Student: The target is a STAS/SEC14 domain-containing protein from Polyangium.

Target sequence: MSTSTPRISGGDFTDWKMLGTHGYRIESTDIFHVRFAGSVDGSTIETFYDLQAAYAATIGRPISLLVDITKFGEFSTEGRKLSTALDPTGTIAATGIYGGTFRQQMVMNMLTRAGSLLRPWLPPLQFFAHEAEARAFLDACRAERNAREA

Starting minibinder: PTAREREVIRVLDELFRLLREFKASGGSPELRAEIERVMREHEDVLDEYEELRFLINLIIAEIQQ

This is the structural model for those sequences.
Amino acid sequence: MSTSTPRISGGDFTDWKMLGTHGYRIESTDIFHVRFAGSVDGSTIETFYDLQAAYAATIGRPISLLVDITKFGEFSTEGRKLSTALDPTGTIAATGIYGGTFRQQMVMNMLTRAGSLLRPWLPPLQFFAHEAEARAFLDACRAERNAREA
Amino acid sequence: PTAREREVIRVLDELFRLLREFKASGGSPELRAEIERVMREHEDVLDEYEELRFLINLIIAEIQQ
């Protein structure tokens, strides 16, 4: 008997796998796509990192992380382990974040630009208003990585 | 984005250009004064978006450590 795959009802999570209230899916172009919905705790972050590391191992190279924060709530104290998303082991090659309110976008834009300014050795991470812009950023980062490896 | 939102983006871009120069200079007092002048010039924006003011001040402090 097949194990049931959780079916997301209600639009934004059609054809997505679920971790609590959050959705994720793997896309054939080395993209791990996450849609946060509600609050994010430390166990959620750790589980996503484990899933991301497993996927990177499967494809034999670092992955692109695409993050939708449109319905994001807030991090718990444990969820502030955002530093674990700054992957020193090379699991994440680049991160594109999109969505949120204008205020959230400005704050996150400031944080990502500060990171680039103060810690330029970390993988690219950037914030966008729209999913298409975030995807274009990940494509450009992939092209740059491919050129360096060639 | 609205006209106000575009103004917020322009202010942020200007301040980050100065922050890059400030870091490159090793924390030049002249560039710090210029950053503070621009923050006063756009006080209305930073009063509305207090998170940005707070973060700019944290970045300045980090650069000067």

Tutor: All structures here are models, so every effect on binding is a prediction, not a measurement.

Student: What does changing the binder's leucine 55 to alanine do?

Tutor: Leu55, in helix 4, rests against the target's Met110 and Leu111. The replacement is predicted to be neutral, so the parent, the best design so far, stays. Alanine still reaches Leu111, suggesting that a long side chain is dispensable here.

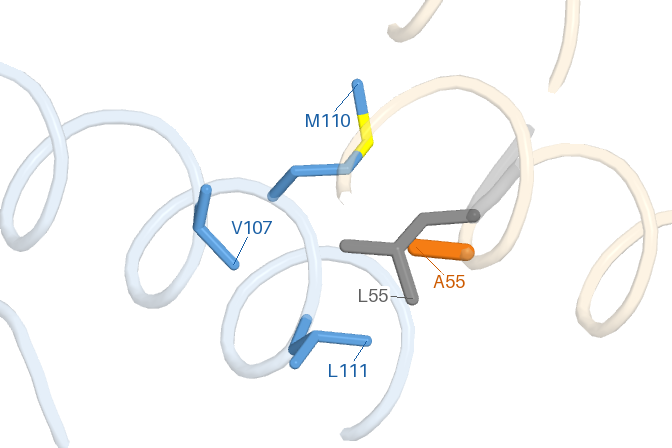
Leucine 55 to alanine near Val107, Met110 and Leu111, with the old side chain gray, the new one orange and target residues blue. In every panel, a dashed line is a polar contact in that particular model; some don't hold up in repeat predictions, and the text doesn't count them.

Student: What about glutamate 5 to tyrosine, tyrosine 49 to alanine and glutamate 62 to tyrosine together?

Tutor: Glu5 touches the target's Phe102, Tyr49 its Phe102 and Arg103, and Glu62 its Leu118. The calculation strongly disfavors this variant. It yields no reliable binding arrangement, and no single replacement can be blamed.

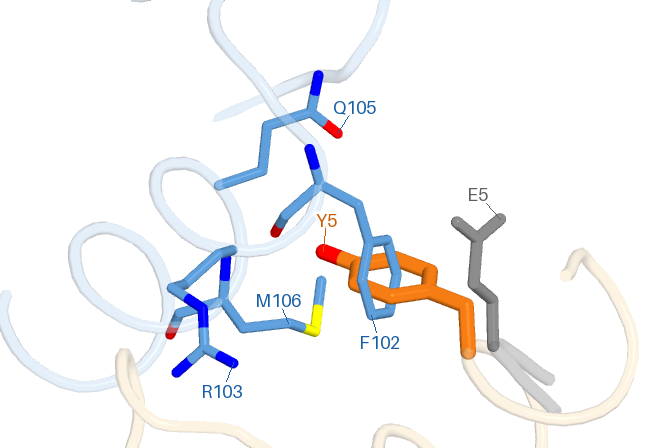
Glutamate 5 to tyrosine near Phe102 and Arg103, with the variant overlaid on the parent's pose.

Student: And glutamate 51 to threonine?

Tutor: Glu51, in helix 4, lies against the target's Val107 and Arg103, forming a salt bridge with the arginine. The predicted effect is positive, and this becomes the parent. Thr51 meets Leu111 instead, while the binder's Tyr49 trades Phe102 for Met106 and Met110. A small, uncharged residue may let the binder settle better onto this hydrophobic surface.

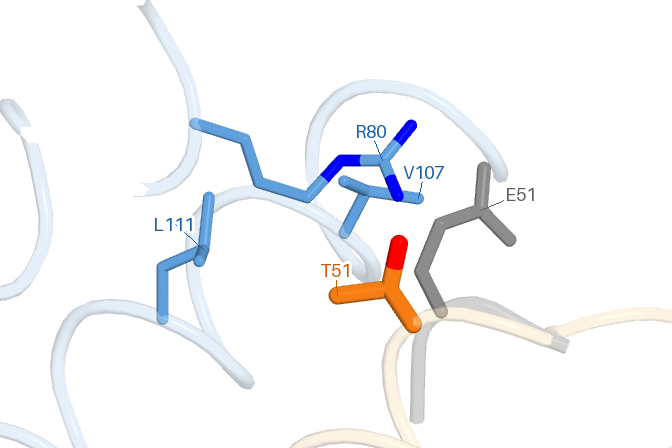
Glutamate 51 to threonine near Arg80, Val107 and Leu111, with the old binder overlaid on the new pose.

Student: How do phenylalanine 16 to asparagine, glutamate 48 to tryptophan and leucine 52 to tryptophan fare?

Tutor: Phe16 covers the target's Arg113 and Ala114, Glu48 makes a backbone hydrogen bond to Arg103, and Leu52 touches Met110. There is a large predicted loss, with no dependable pose. Removing an aromatic contact or crowding in tryptophans could each contribute.

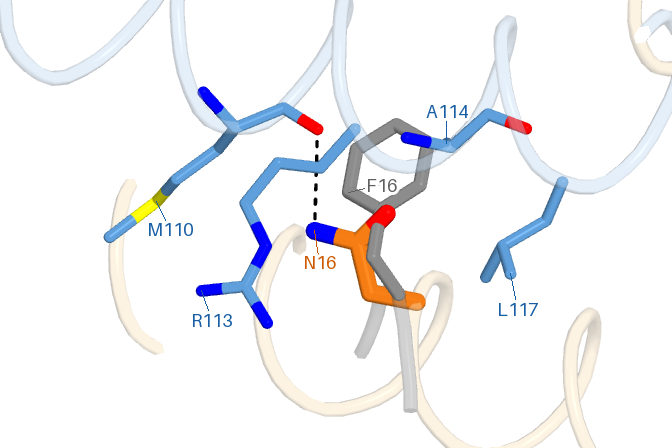
Phenylalanine 16 to asparagine near Met110, Arg113, Ala114 and Leu117.

Student: What of isoleucine 63 to threonine?

Tutor: Ile63, in helix 4, only grazes the target's Leu117. The calculation is indifferent, and the parent stays. Threonine makes no lasting contact, so this position seems peripheral.

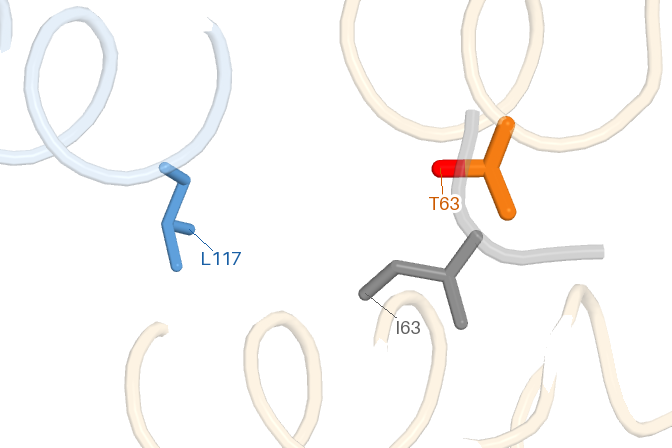
Isoleucine 63 to threonine beside Leu117.

Student: And tyrosine 49 to leucine?

Tutor: From a loop, Tyr49 spans the target's Arg103, Met106, Val107 and Met110. Leucine is predicted to be deleterious. It keeps only Arg103 and Met106, and the binder's Thr51 loses Leu111. The ring probably fits this patch better than a branched chain.

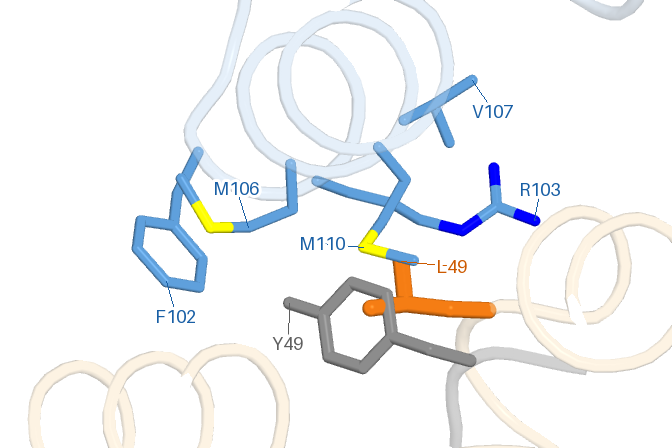
Tyrosine 49 to leucine near Arg103, Met106, Val107 and Met110.

Student: Suppose we combine phenylalanine 16 to isoleucine, leucine 19 to phenylalanine and lysine 23 to glutamate?

Tutor: Along helix 1, Phe16 contacts the target's Arg113 and Ala114, Leu19 brushes Leu117, and Lys23 hydrogen-bonds to Leu117's backbone. The predicted effect is strongly negative, and the pose becomes uncertain. Glutamate cannot donate lysine's hydrogen bond, though that is only one possible cause.

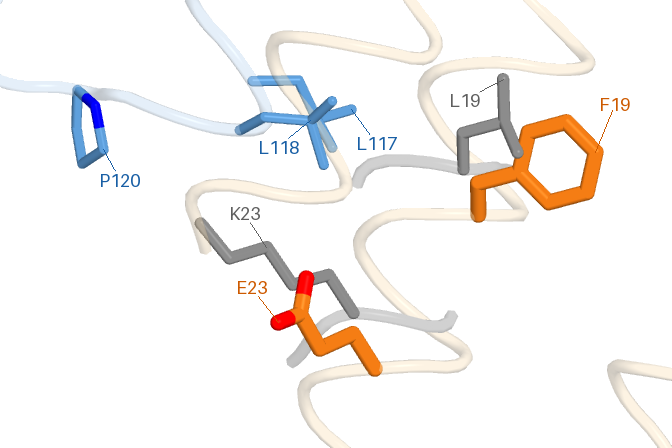
Lysine 23 to glutamate and leucine 19 to phenylalanine near Leu117, Leu118 and Pro120, with the variant overlaid on the parent's pose.

Student: What happens with leucine 12 to threonine?

Tutor: Leu12, in helix 1, leans on the target's Met110. The calculation favors threonine, making this the parent. Thr12 touches Met106, and the binder's Phe16 now reaches Met110, perhaps because the smaller neighbor leaves room.

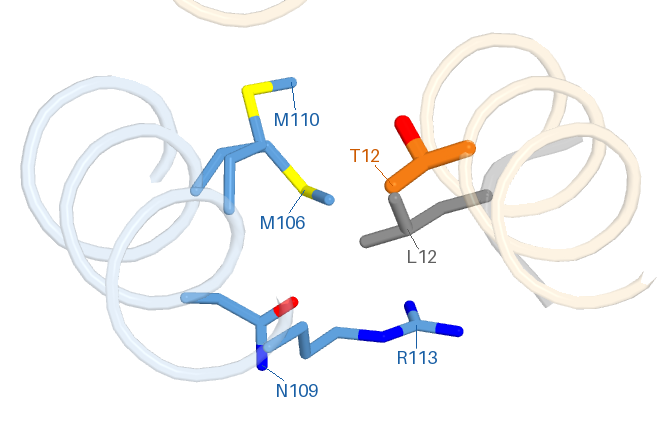
Leucine 12 to threonine near Met106, Met110 and Arg113.

Student: And leucine 55 to phenylalanine?

Tutor: In this parent, Leu55 touches the target's Met110, Leu111 and Ala114. The prediction is neutral, so leucine stays. The ring adds Arg80 and Thr84, but the binder's Phe16 loses Met110 and Thr51 swaps Leu111 for Met110. Extra bulk seems merely to redistribute the packing.

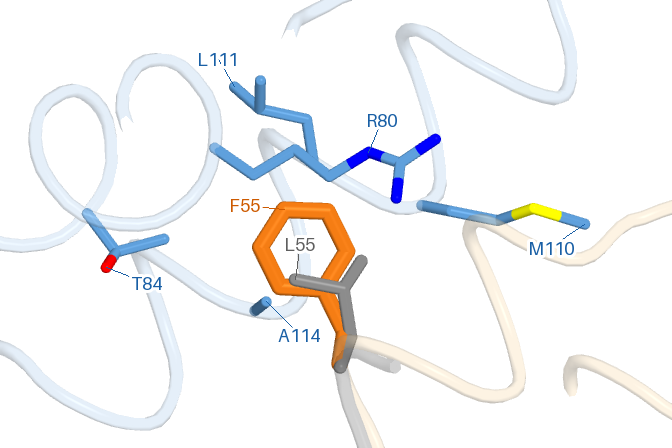
Leucine 55 to phenylalanine near Arg80, Thr84, Met110, Leu111 and Ala114.

Student: How about glutamate 48 to aspartate?

Tutor: Glu48, in helix 3, has that backbone hydrogen bond to the target's Arg103. The result is a predicted loss. Aspartate keeps the bond and adds a salt bridge to Arg103, so the contacts do not explain the outcome.

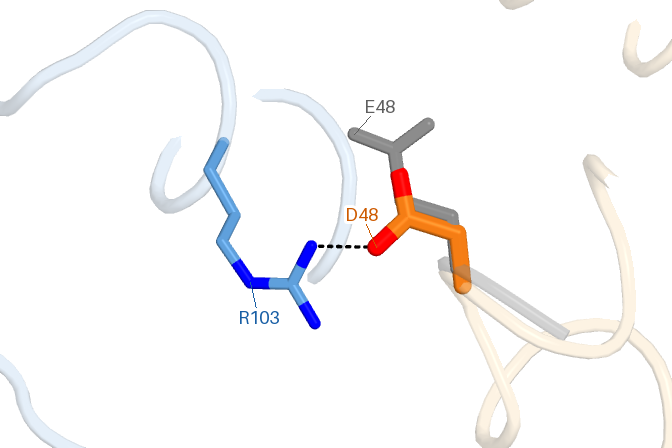
Glutamate 48 to aspartate beside Arg103.

Student: What does glutamate 5 to alanine do?

Tutor: Glu5, early in helix 1, lies against the target's Phe102. Alanine is disfavored by the calculation. It still touches Phe102, but the binder's Val8 loses that ring, Phe16 loses Met110 and Tyr49 loses Met106. The longer side chain may help seat the helix.

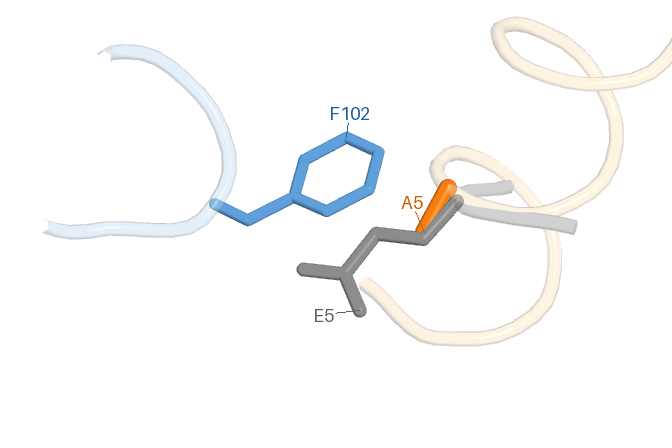
Glutamate 5 to alanine beside Phe102.

Student: What about aspartate 13 to asparagine, glutamate 48 to aspartate and leucine 55 to alanine together?

Tutor: Asp13 forms a salt bridge with the target's Arg113, Glu48 bonds to Arg103, and Leu55 touches Met110, Leu111 and Ala114. The combination is predicted to be beneficial and becomes the parent. Asn13 hydrogen-bonds to Arg113, Asp48 adds its salt bridge, and Ala55 only skims Met110 and Ala114. The binder's Thr51, Phe54 and Leu58 gain Met110, Leu111 and Thr84, respectively, possibly using the freed space. Neither Asp48 nor Ala55 helps alone in earlier parents, but Asn13 is never isolated, so the credit stays with the set.

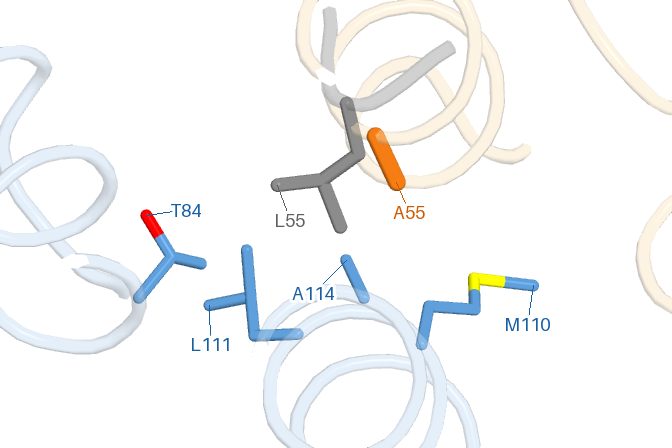
Leucine 55 to alanine near Thr84, Met110, Leu111 and Ala114.

Student: And valine 8 to isoleucine?

Tutor: Val8, in helix 1, sits against the target's Phe102 and Met106. The predicted effect is negative. Isoleucine keeps both partners, and the contacts offer no clear reason for the loss.

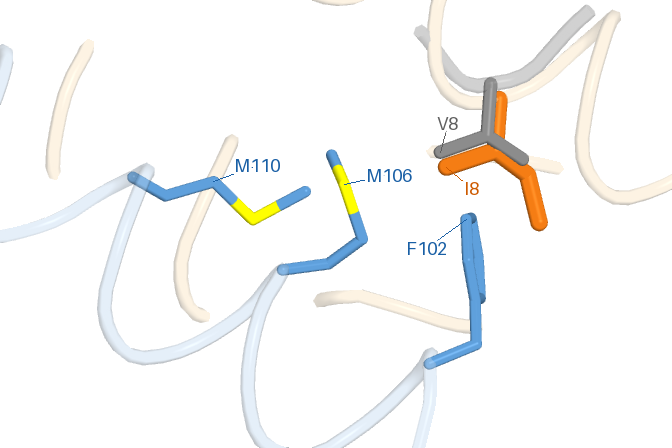
Valine 8 to isoleucine near Phe102, Met106 and Met110.

Student: How does alanine 55 to glutamate fare?

Tutor: Ala55 lightly touches the target's Met110 and Ala114. Glutamate is predicted to be strongly deleterious. It presses on Leu111 and Ala114, while the binder's Thr51 loses Met110 and Phe54 loses Arg80 and Leu111. Since earlier parents tolerate phenylalanine, charge in a hydrophobic spot is a likelier problem than size.

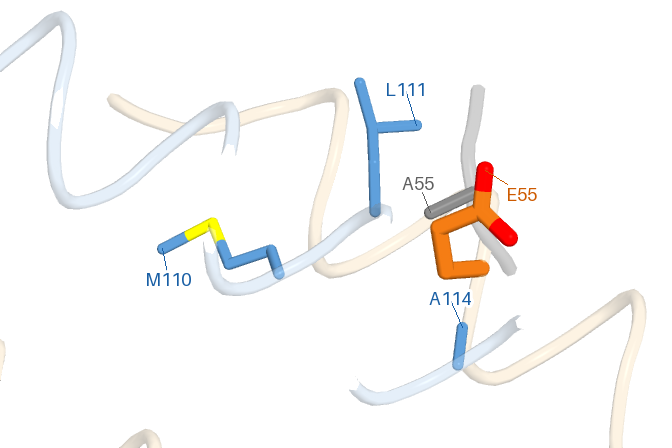
Alanine 55 to glutamate near Met110, Leu111 and Ala114.

Student: What of aspartate 48 to glutamine?

Tutor: Asp48 holds the target's Arg103 by a backbone hydrogen bond and a salt bridge. Glutamine brings a predicted loss. Only the hydrogen bond survives, so the charge pair may matter in this parent, although gaining it does not help in an earlier one.

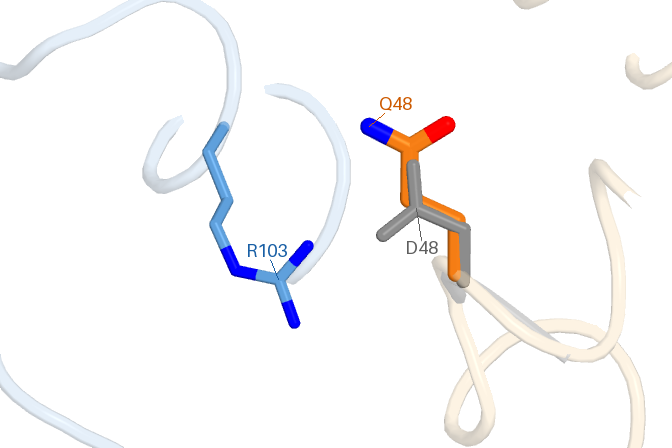
Aspartate 48 to glutamine beside Arg103.

Student: And tyrosine 49 to lysine, leucine 52 to phenylalanine and phenylalanine 54 to tyrosine?

Tutor: Tyr49 contacts the target's Arg103 and Met110, Leu52 its Met110, and Phe54 its Arg80, Lys81 and Leu111. This variant is heavily disfavored by the calculation. Lys49 finds no stable partner, Phe52 adds Val107, Tyr54 loses Leu111, and Asp48 loses its backbone bond. Repulsion between lysine and Arg103 is plausible, but the effects cannot be separated.

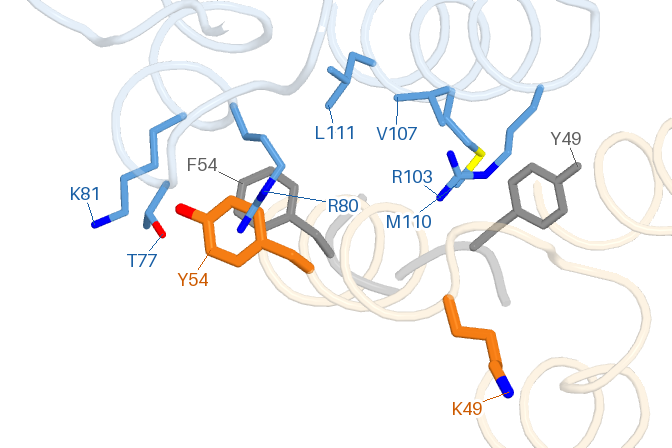
Phenylalanine 54 to tyrosine and tyrosine 49 to lysine near Arg80, Lys81, Arg103, Met110 and Leu111.

Student: What about asparagine 13 to leucine, phenylalanine 16 to serine and isoleucine 63 to valine?

Tutor: Asn13 hydrogen-bonds to the target's Arg113, Phe16 covers Arg113 and Ala114, and Ile63 grazes Leu118. The predicted loss is large, and no convincing pose emerges. Every variant replacing Phe16 behaves this way, which suggests the ring matters, though each carries other replacements too.

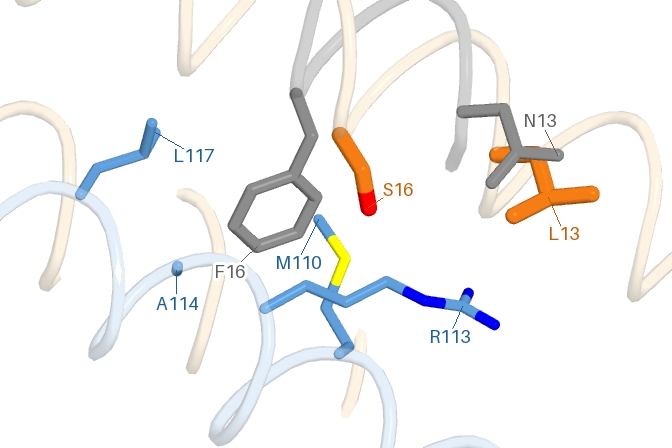
Phenylalanine 16 to serine and asparagine 13 to leucine near Met110, Arg113, Ala114 and Leu117.

Student: And tyrosine 49 to tryptophan?

Tutor: Tyr49 rests on the target's Arg103 and Met110. Tryptophan is predicted to be deleterious. It also reaches Phe102, Met106 and Val107, but the binder's Asp48 loses its salt bridge and Val8 loses Phe102. The larger ring may displace its neighbors.

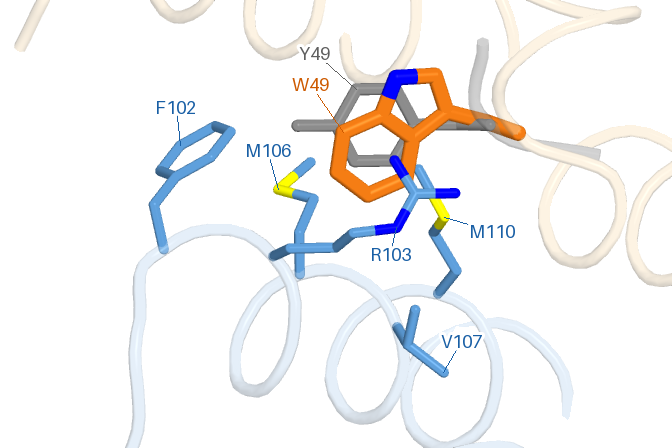
Tyrosine 49 to tryptophan near Phe102, Arg103, Met106, Val107 and Met110.

Student: Which design is best overall?

Tutor: The one carrying Thr12, Asn13, Asp48, Thr51 and Ala55. It shows a large predicted gain over the start, with a confidently modeled interface.

Final sequence: PTAREREVIRVTNELFRLLREFKASGGSPELRAEIERVMREHEDVLDDYETLRFAINLIIAEIQQ

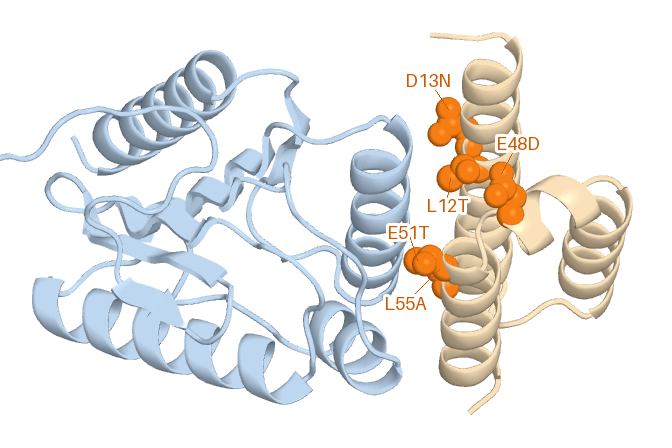
The final complex, with the target pale blue, the binder pale orange and side chains that differ from the start as orange spheres.

Student: So what does this target want from a binder?

Tutor: The predictions favor covering its largely hydrophobic helix from Phe102 to Leu118. On binder helix 1, they prefer glutamate over alanine at 5 and valine over isoleucine at 8, both against Phe102, and a small threonine at 12 against Met106. Asn13 and Phe16 meet Arg113, and Lys23 bonds to Leu117's backbone, though none is tested alone.

Around the target's Arg103, they favor tyrosine at binder position 49 over leucine or tryptophan, and aspartate at 48 only alongside Asn13 and Ala55. On helix 4, they favor a small, uncharged threonine at 51, with hydrophobic Leu52, Phe54, Leu58 and Ile59 supplying the surrounding packing. Position 55 accepts small or large nonpolar side chains, and 63 seems to matter little. The predictions argue against negative charge at 55, against giving up Phe16, and against adding bulk just to gain contacts.